The target is a DUF433 domain-containing protein from Nostocales.

Target sequence: MEPQLIQSSPEILSGTPVFYGTRVPVQTLIDYLKAGESASHTLRERLDDFLEDFPTVSRVQATAFLESLCCKNKYRS

Starting nanobody, numbered sequentially along the chain: DVQLVESGGGSVQAGGSLRLSCAASGRTLDILAMAWFRQAPGKEREFVVAILSIGGSTSYADSVKGRFTISVDNAKDTVYLQMNSLKPEDTAVYYCAAVTIFSFSWERGAYWGLGTQVTVSS

A model of the two together, with the target as the first chain:
Amino acid sequence: MEPQLIQSSPEILSGTPVFYGTRVPVQTLIDYLKAGESASHTLRERLDDFLEDFPTVSRVQATAFLESLCCKNKYRS
Amino acid sequence: DVQLVESGGGSVQAGGSLRLSCAASGRTLDILAMAWFRQAPGKEREFVVAILSIGGSTSYADSVKGRFTISVDNAKDTVYLQMNSLKPEDTAVYYCAAVTIFSFSWERGAYWGLGTQVTVSS
């Protein structure tokens, strides 16, 4: 069972998936990471910008979410 | 586009070690994660290990935990797979793969190398 990283509730942004315990959409992190695709900024630098702007999200939550996006196929599902 | 080139494969006796390398080029700043997969003859390709480009978080298949270690040299855009205590069951073609922030499905959106053969004799 995965730890609870994401919360969807009708009472929070009309059910938009947010980082657990926050009102910050998980899509906002994705948008920050995509915004610098042609720039010289690394994904780490873009993550740092996101965390600075949305301090209710911890680095652990953000990196766990990213890990879940890219590594869910690791068990040959 | 991302290009991946593996090296370091070969033949060893059981109990031996090998170190694989995977050099990435192209749009490497968009890489979200890099991974090693392997495929033995007559079997489906299976996940071995992945490393997240942000923070260095790693995830290993149970069959290789404690024996294999992934590491990265960001200055060279290169990942390494140190394989210790090798077993005949580890015999396979090992593929390097990468996913980007724009396409992070290992099955449909990953970039793949051509693979490097690892053969472990009993």

All structures and binding effects here are computed, and however plausible, none has been measured.

Design 1 changes binder L to V at position 52, in CDR2, where the leucine packs against target E67. The edit improves predicted binding and is carried forward. Valine still reaches E67, and binder A50 now meets target Y75, so the shorter side chain may let the surfaces settle closer.

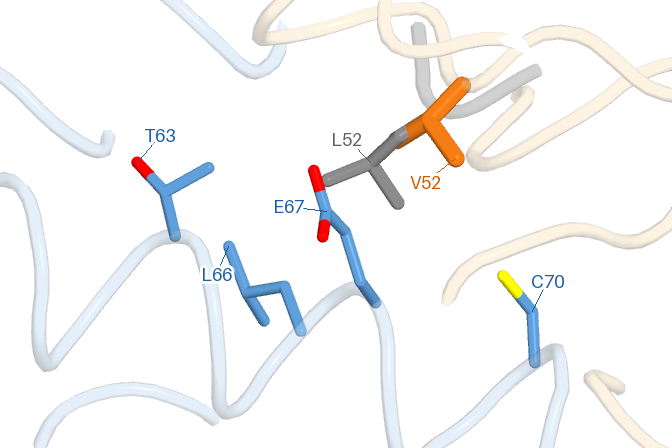
L to V at position 52 beside target E67 and C70, with the old side chain gray, the new one orange and target residues blue. Only one of the repeated predictions is pictured each time, with dashes for its possible hydrogen bonds; the discussion ignores those that don't recur across predictions.

Design 2 edits CDR3: W to E at position 106 and E to Q at 107. W106 hydrogen-bonds to the target's C70 backbone and packs on its Y75, while E107 grazes its R76 and S77. The pair is a large predicted loss for binding. No reliable pose emerges. Losing the buried ring is a plausible cause, though neither edit is tested alone.

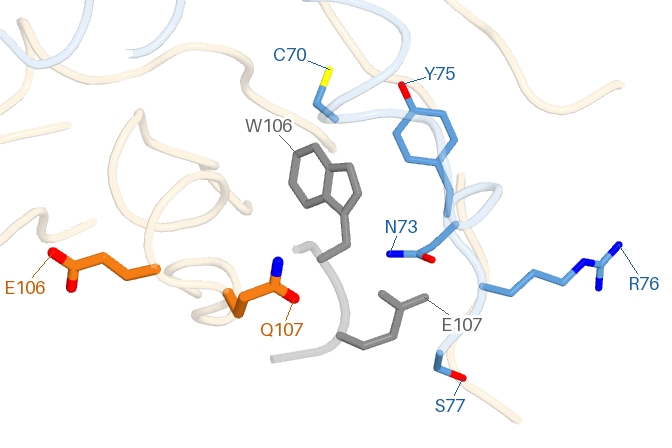
W to E at 106 and E to Q at 107, overlaid on the earlier pose near target C70, Y75 and R76.

Design 3 makes L to T at position 29, I to Y at 54 and F to P at 104. L29, in CDR1, lies on target A39, S40 and T42, with a backbone hydrogen bond to R46; I54 touches target L43, and F104 target L69. The modelled hold on the target tightens, and this becomes the running best. T29 adds a backbone-to-backbone hydrogen bond with target L43. Y54 spreads over target T63, L66 and E67 and hydrogen-bonds to the E67 backbone, while binder S57 also bonds to E67. P104 hardly contacts the target. The new hydrogen bonds may explain the gain, but the credit is shared.

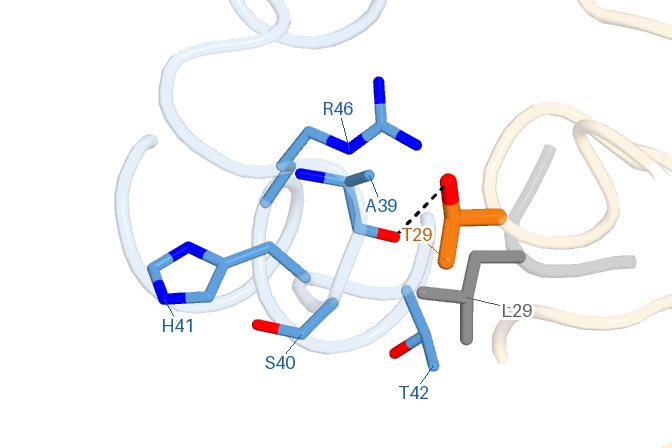
L to T at position 29 beside target A39, H41, T42 and R46.

Design 4 makes S to R at position 57 and W to F at 106, replacing the hydrogen-bond partners of target E67 and the C70 backbone, respectively. Introducing these edits lowers predicted affinity. R57 forms a salt bridge with E67, and F106 packs on target C70 and Y75 but has no ring NH to donate. Binder F37 and A50 lose contact with the target's tail. The salt bridge apparently cannot repay these losses.

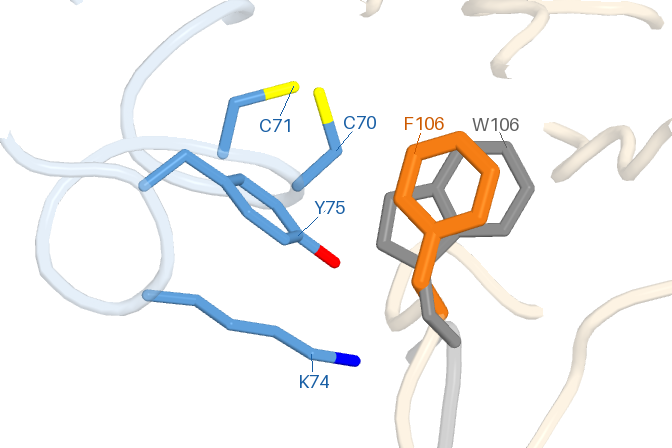
W to F at position 106 beside target C70 and Y75.

Design 5 makes V to L at position 52 and S to L at 59. V52 only brushes target C71, and S59 rests on target Y75. Following these edits, the modelled complex is much less stable. L52 reaches target E67 and L59 lies on target R76, while binder F37 and A50 lose their contacts with the tail. The bulkier pair probably disturbs how the tail lies.

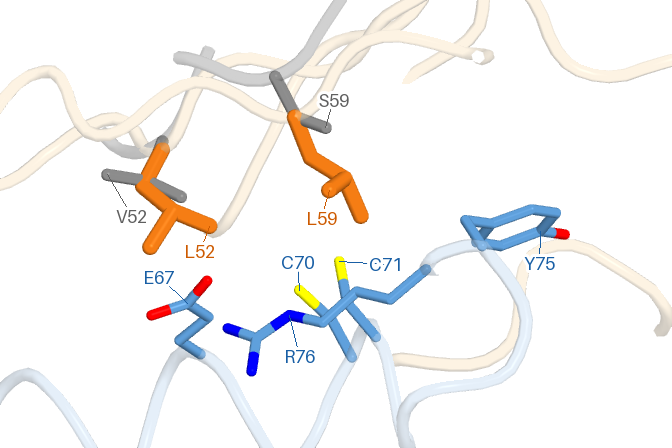
V to L at 52 and S to L at 59 near target E67, Y75 and R76.

Design 6 makes T to D at position 29 and D to L at 30. T29 lies along the target loop from A39 to L43, and D30 forms a salt bridge with target R46. The edits weaken predicted binding. D29 takes over the salt bridge but gives up the loop contacts, L30 makes only glancing contact, and binder R27 comes near the like-charged R46. Moving the acid seems to cost the fit around it.

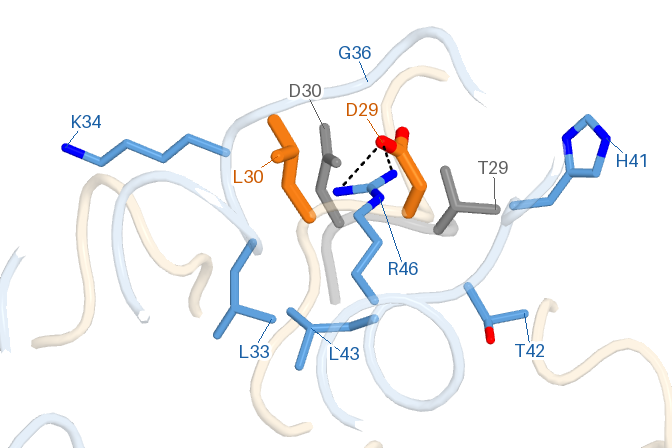
T to D at 29 and D to L at 30 near target T42, L43 and R46.

Design 7 makes I to H at position 31 and L to Y at 32. I31 skims target L43, while L32 packs between target L43 and C70. The pair is a heavy loss for predicted binding. The complex has no dependable pose. Tyrosine may be too large and polar for this nonpolar site, though histidine could contribute.

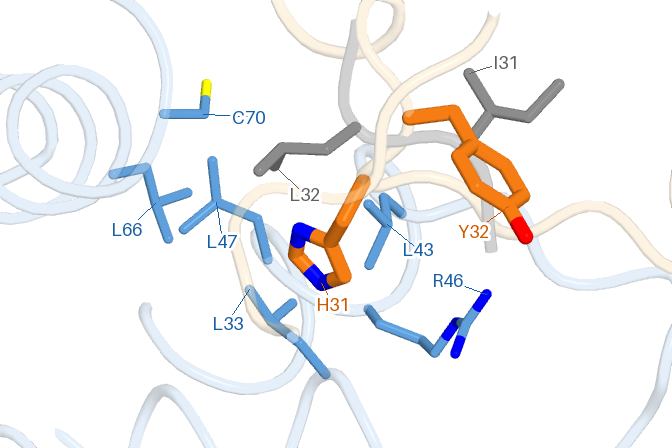
I to H at 31 and L to Y at 32, overlaid on the earlier pose near target L43 and C70.

Design 8 makes T to I at position 29, S to Y at 53 and Y to W at 54. T29 follows the target's A39 loop, S53 grazes target L43 and R44, and Y54 bonds to the target's E67 backbone. The computed hold becomes much looser. I29 preserves the threonine's contacts, and Y53 adds little. W54 packs broadly, including on target L43, R44 and L47, but lacks the E67 bond, which suggests that extra surface cannot replace a well-placed hydroxyl.

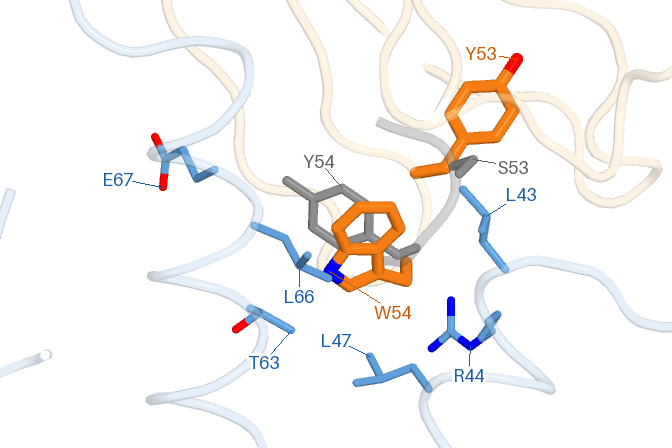
S to Y at 53 and Y to W at 54 near target R44, L47, L66 and E67.

Design 9 makes A to Y at position 33, A to W at 50 and F to W at 102. A33 just reaches target C71, A50 packs on target Y75, and F102 on target K34. Introducing these rings sharply lowers expected affinity. Y33 bonds to the target's L66 and E67 backbone, W50 meets its C70, and W102 stays on K34. The pose shifts, however, and binder T29, L32 and F37 lose contacts, probably because large rings do not fit where the alanines sit.

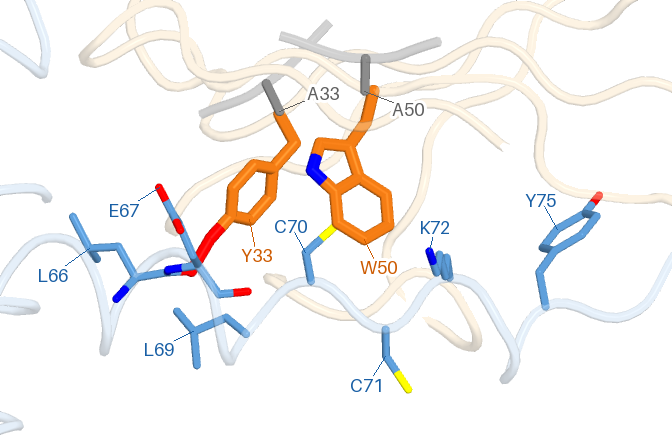
A to Y at 33 and A to W at 50 near target L66, E67, C70 and Y75.

Design 10 makes only V to L at position 52, where valine lightly touches target C71. Following this edit, the predicted complex is less stable. L52 packs on target E67, but binder Y54 loses its packing there and S57 its hydrogen bond. Leucine seems to displace better partners. The drop is smaller than in design 5, implying that leucine at 59 adds its own cost.

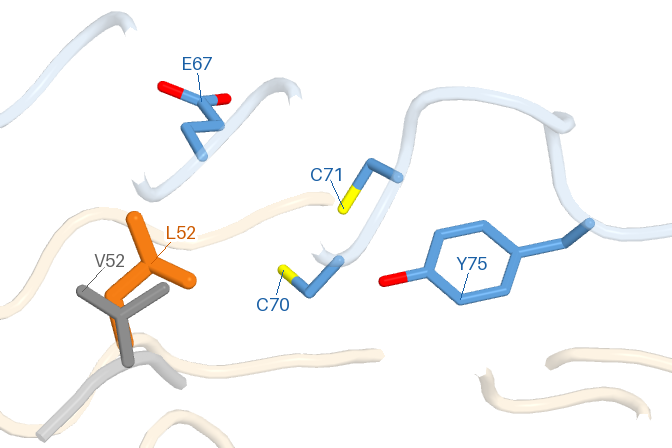
V to L at position 52 beside target E67, C70 and C71.

Design 11 makes T to E at position 29, V to E at 52 and F to Q at 102. The old residues lie by the target's A39 loop, C71 and K34, respectively. The edits weaken modelled binding. E29 keeps the backbone bonds but leaves target H41 and T42, and Q102 scarcely reaches K34. E52 sits against target E67, which loses its bond to binder S57. Charge repulsion and thinner packing may both contribute.

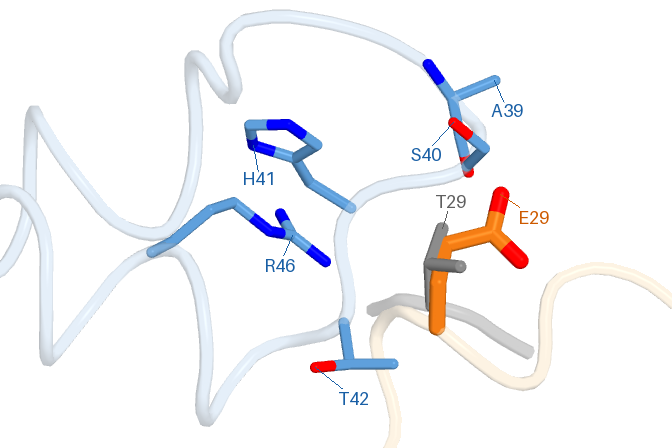
T to E at position 29 beside target A39, H41 and T42.

Design 12 makes L to Y at position 32, S to R at 53 and S to A at 59. L32 packs on target L43 and C70, S53 skirts target L43 and R44, and S59 touches target Y75. The set is a large computed loss for binding. No credible pose is found. Tyrosine at 32 is shared with design 7, making it a suspect, though arginine near target R44 could also repel.

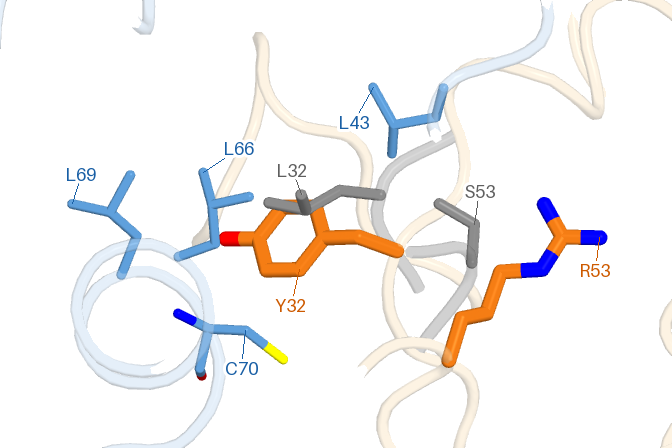
L to Y at 32 and S to R at 53 near target L43, L66 and C70.

Design 13 makes L to V at position 32 and S to G at 59, shrinking the residue on target L43 and C70 and the one on target Y75. The predicted hold is far looser. The pose is again unresolved. Valine may be too short to span the site, although glycine's effect cannot be separated.

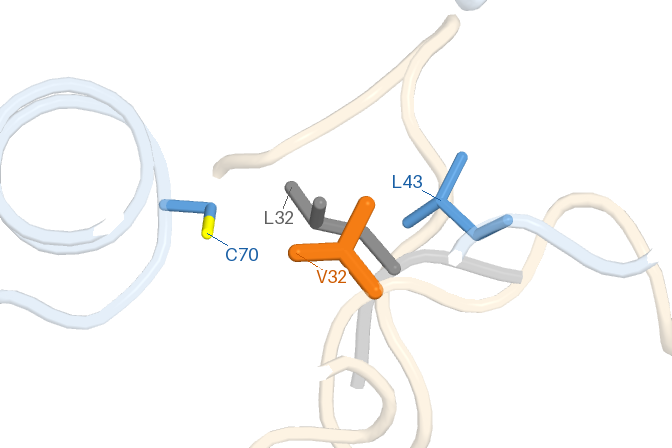
L to V at position 32 beside target L43 and C70.

Design 14 changes T to F at position 29, where threonine packs on target A39, H41 and T42 and bonds through its backbone to target L43 and R46. Introducing phenylalanine lowers predicted affinity. The ring adds target S40, but the L43 bond disappears. Its bulk likely holds the two backbones apart.

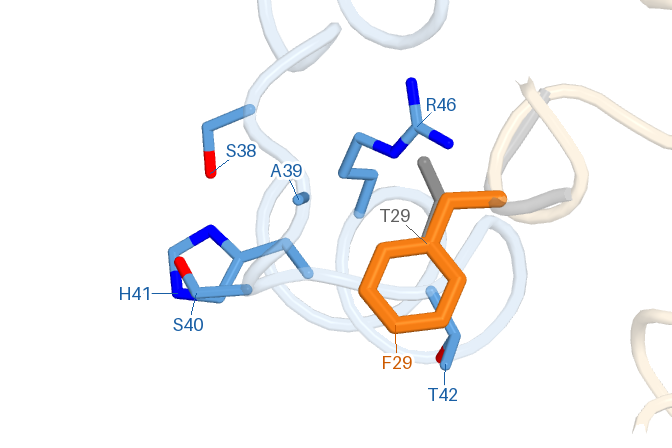
T to F at position 29 beside target A39, S40, H41 and T42.

Design 15 makes S to Y at position 57 and S to D at 59. S57 hydrogen-bonds to target E67, and S59 packs on target Y75. Following these edits, the modelled complex is more stable, and it becomes the running best. Y57 lies across target E67, C71 and K72, while D59 keeps the Y75 packing and adds a hydrogen bond to it. Binder Y54 trades packing on E67 for target R44. Broader coverage and the new bond plausibly outweigh the lost serine bond.

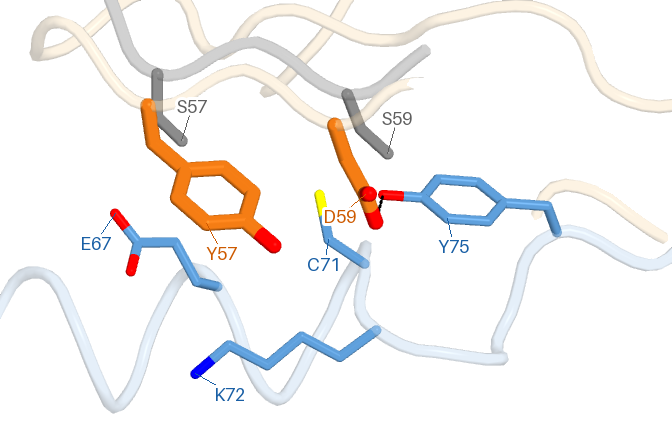
S to Y at 57 and S to D at 59 near target E67, C71, K72 and Y75.

Design 16 makes Y to I at position 54, Y to S at 57 and D to S at 59. These residues hold the target's helical surface from R44 to E67, its C71 and K72, and its Y75, respectively. The reversions greatly weaken predicted binding. I54 reaches only target L43 and L47, S57 bonds to E67 again, and S59 loses the Y75 bond. The fall exceeds the gain in design 15, suggesting that Y54 matters in its own right.

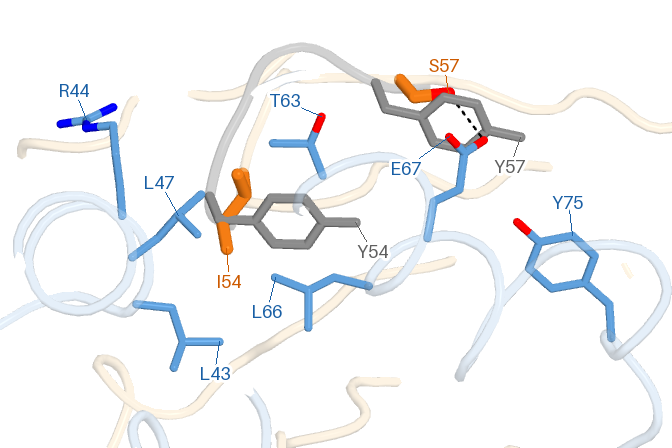
Y to I at 54 and Y to S at 57 near target L43, L47, L66 and E67.

Design 17 changes D to T at position 30, removing the acid paired with target R46. The edit is a predicted loss for binding. T30 and binder F102 pack on target E37, and binder R27 forms a salt bridge with it, but T29 slips off target H41 and T42. The original salt bridge probably helps position CDR1.

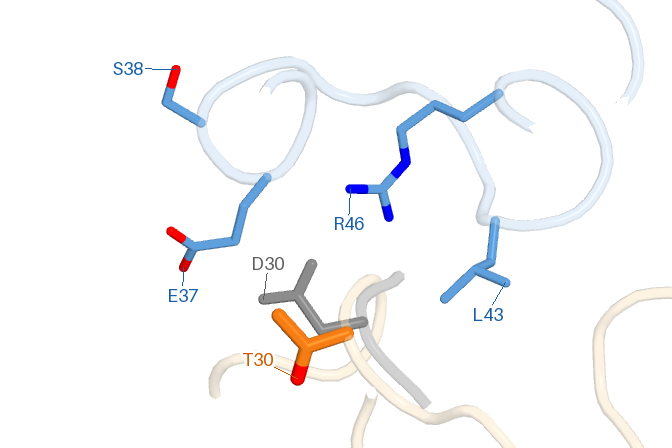
D to T at position 30 near target E37 and R46.

Design 18 changes V to I at position 52, where valine sits just within reach of target E67, C70 and C71. The computed hold is much looser. I52 packs on these residues, and binder Y54 gains a bond to the target's T63 backbone. However, binder F37 and R45 lose target S77, and Y57 loses target K72. Even one extra methyl group seems to unseat the tail.

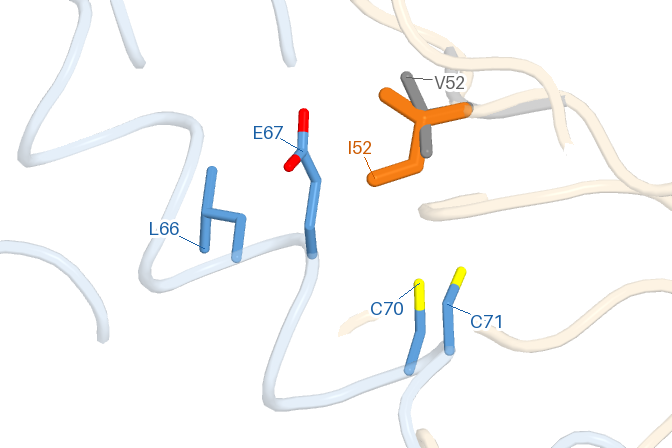
V to I at position 52 beside target E67, C70 and C71.

The best overall is design 15, predicted to bind far better than the start and with a confidently modelled interface. It carries L to T at 29, L to V at 52, I to Y at 54, S to Y at 57, S to D at 59 and F to P at 104.

Final sequence: DVQLVESGGGSVQAGGSLRLSCAASGRTTDILAMAWFRQAPGKEREFVVAIVSYGGYTDYADSVKGRFTISVDNAKDTVYLQMNSLKPEDTAVYYCAAVTIFSPSWERGAYWGLGTQVTVSS

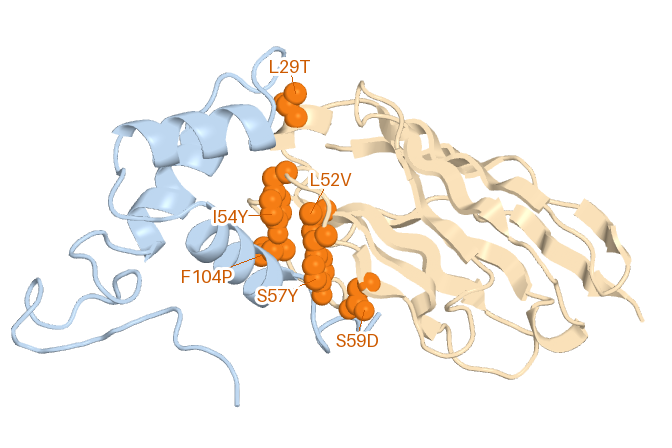
The final complex, with the target pale blue, the binder pale orange and side chains that differ from the start as orange spheres.

In CDR1, the predictions favor a compact threonine at 29 along target H41 and T42, an acid at 30 facing target R46, and leucine at 32 on target L43 and C70. In CDR2, they favor valine at 52, tyrosine at 54 on the target's helices with a bond to the E67 backbone, tyrosine at 57 over target E67, C71 and K72, and aspartate at 59 bonding to target Y75. In CDR3, nonpolar I101 and F102 cover the area around target K34, W106 supplies both a ring and a donor for the target's C70 backbone, and E107 pairs with target R76. Framework F37, R45, F47 and W112 hold the target's tail at Y75 and S77.

The predictions disfavor anything larger than valine at binder position 52, phenylalanine at 29 and removal of the acid at 30. On the evidence of combined edits, they also disfavor large rings at 33 and 50, an acid facing target E67, and replacing L32, Y54 or W106. Added contact tends not to pay when it costs a backbone hydrogen bond or loosens the target's tail.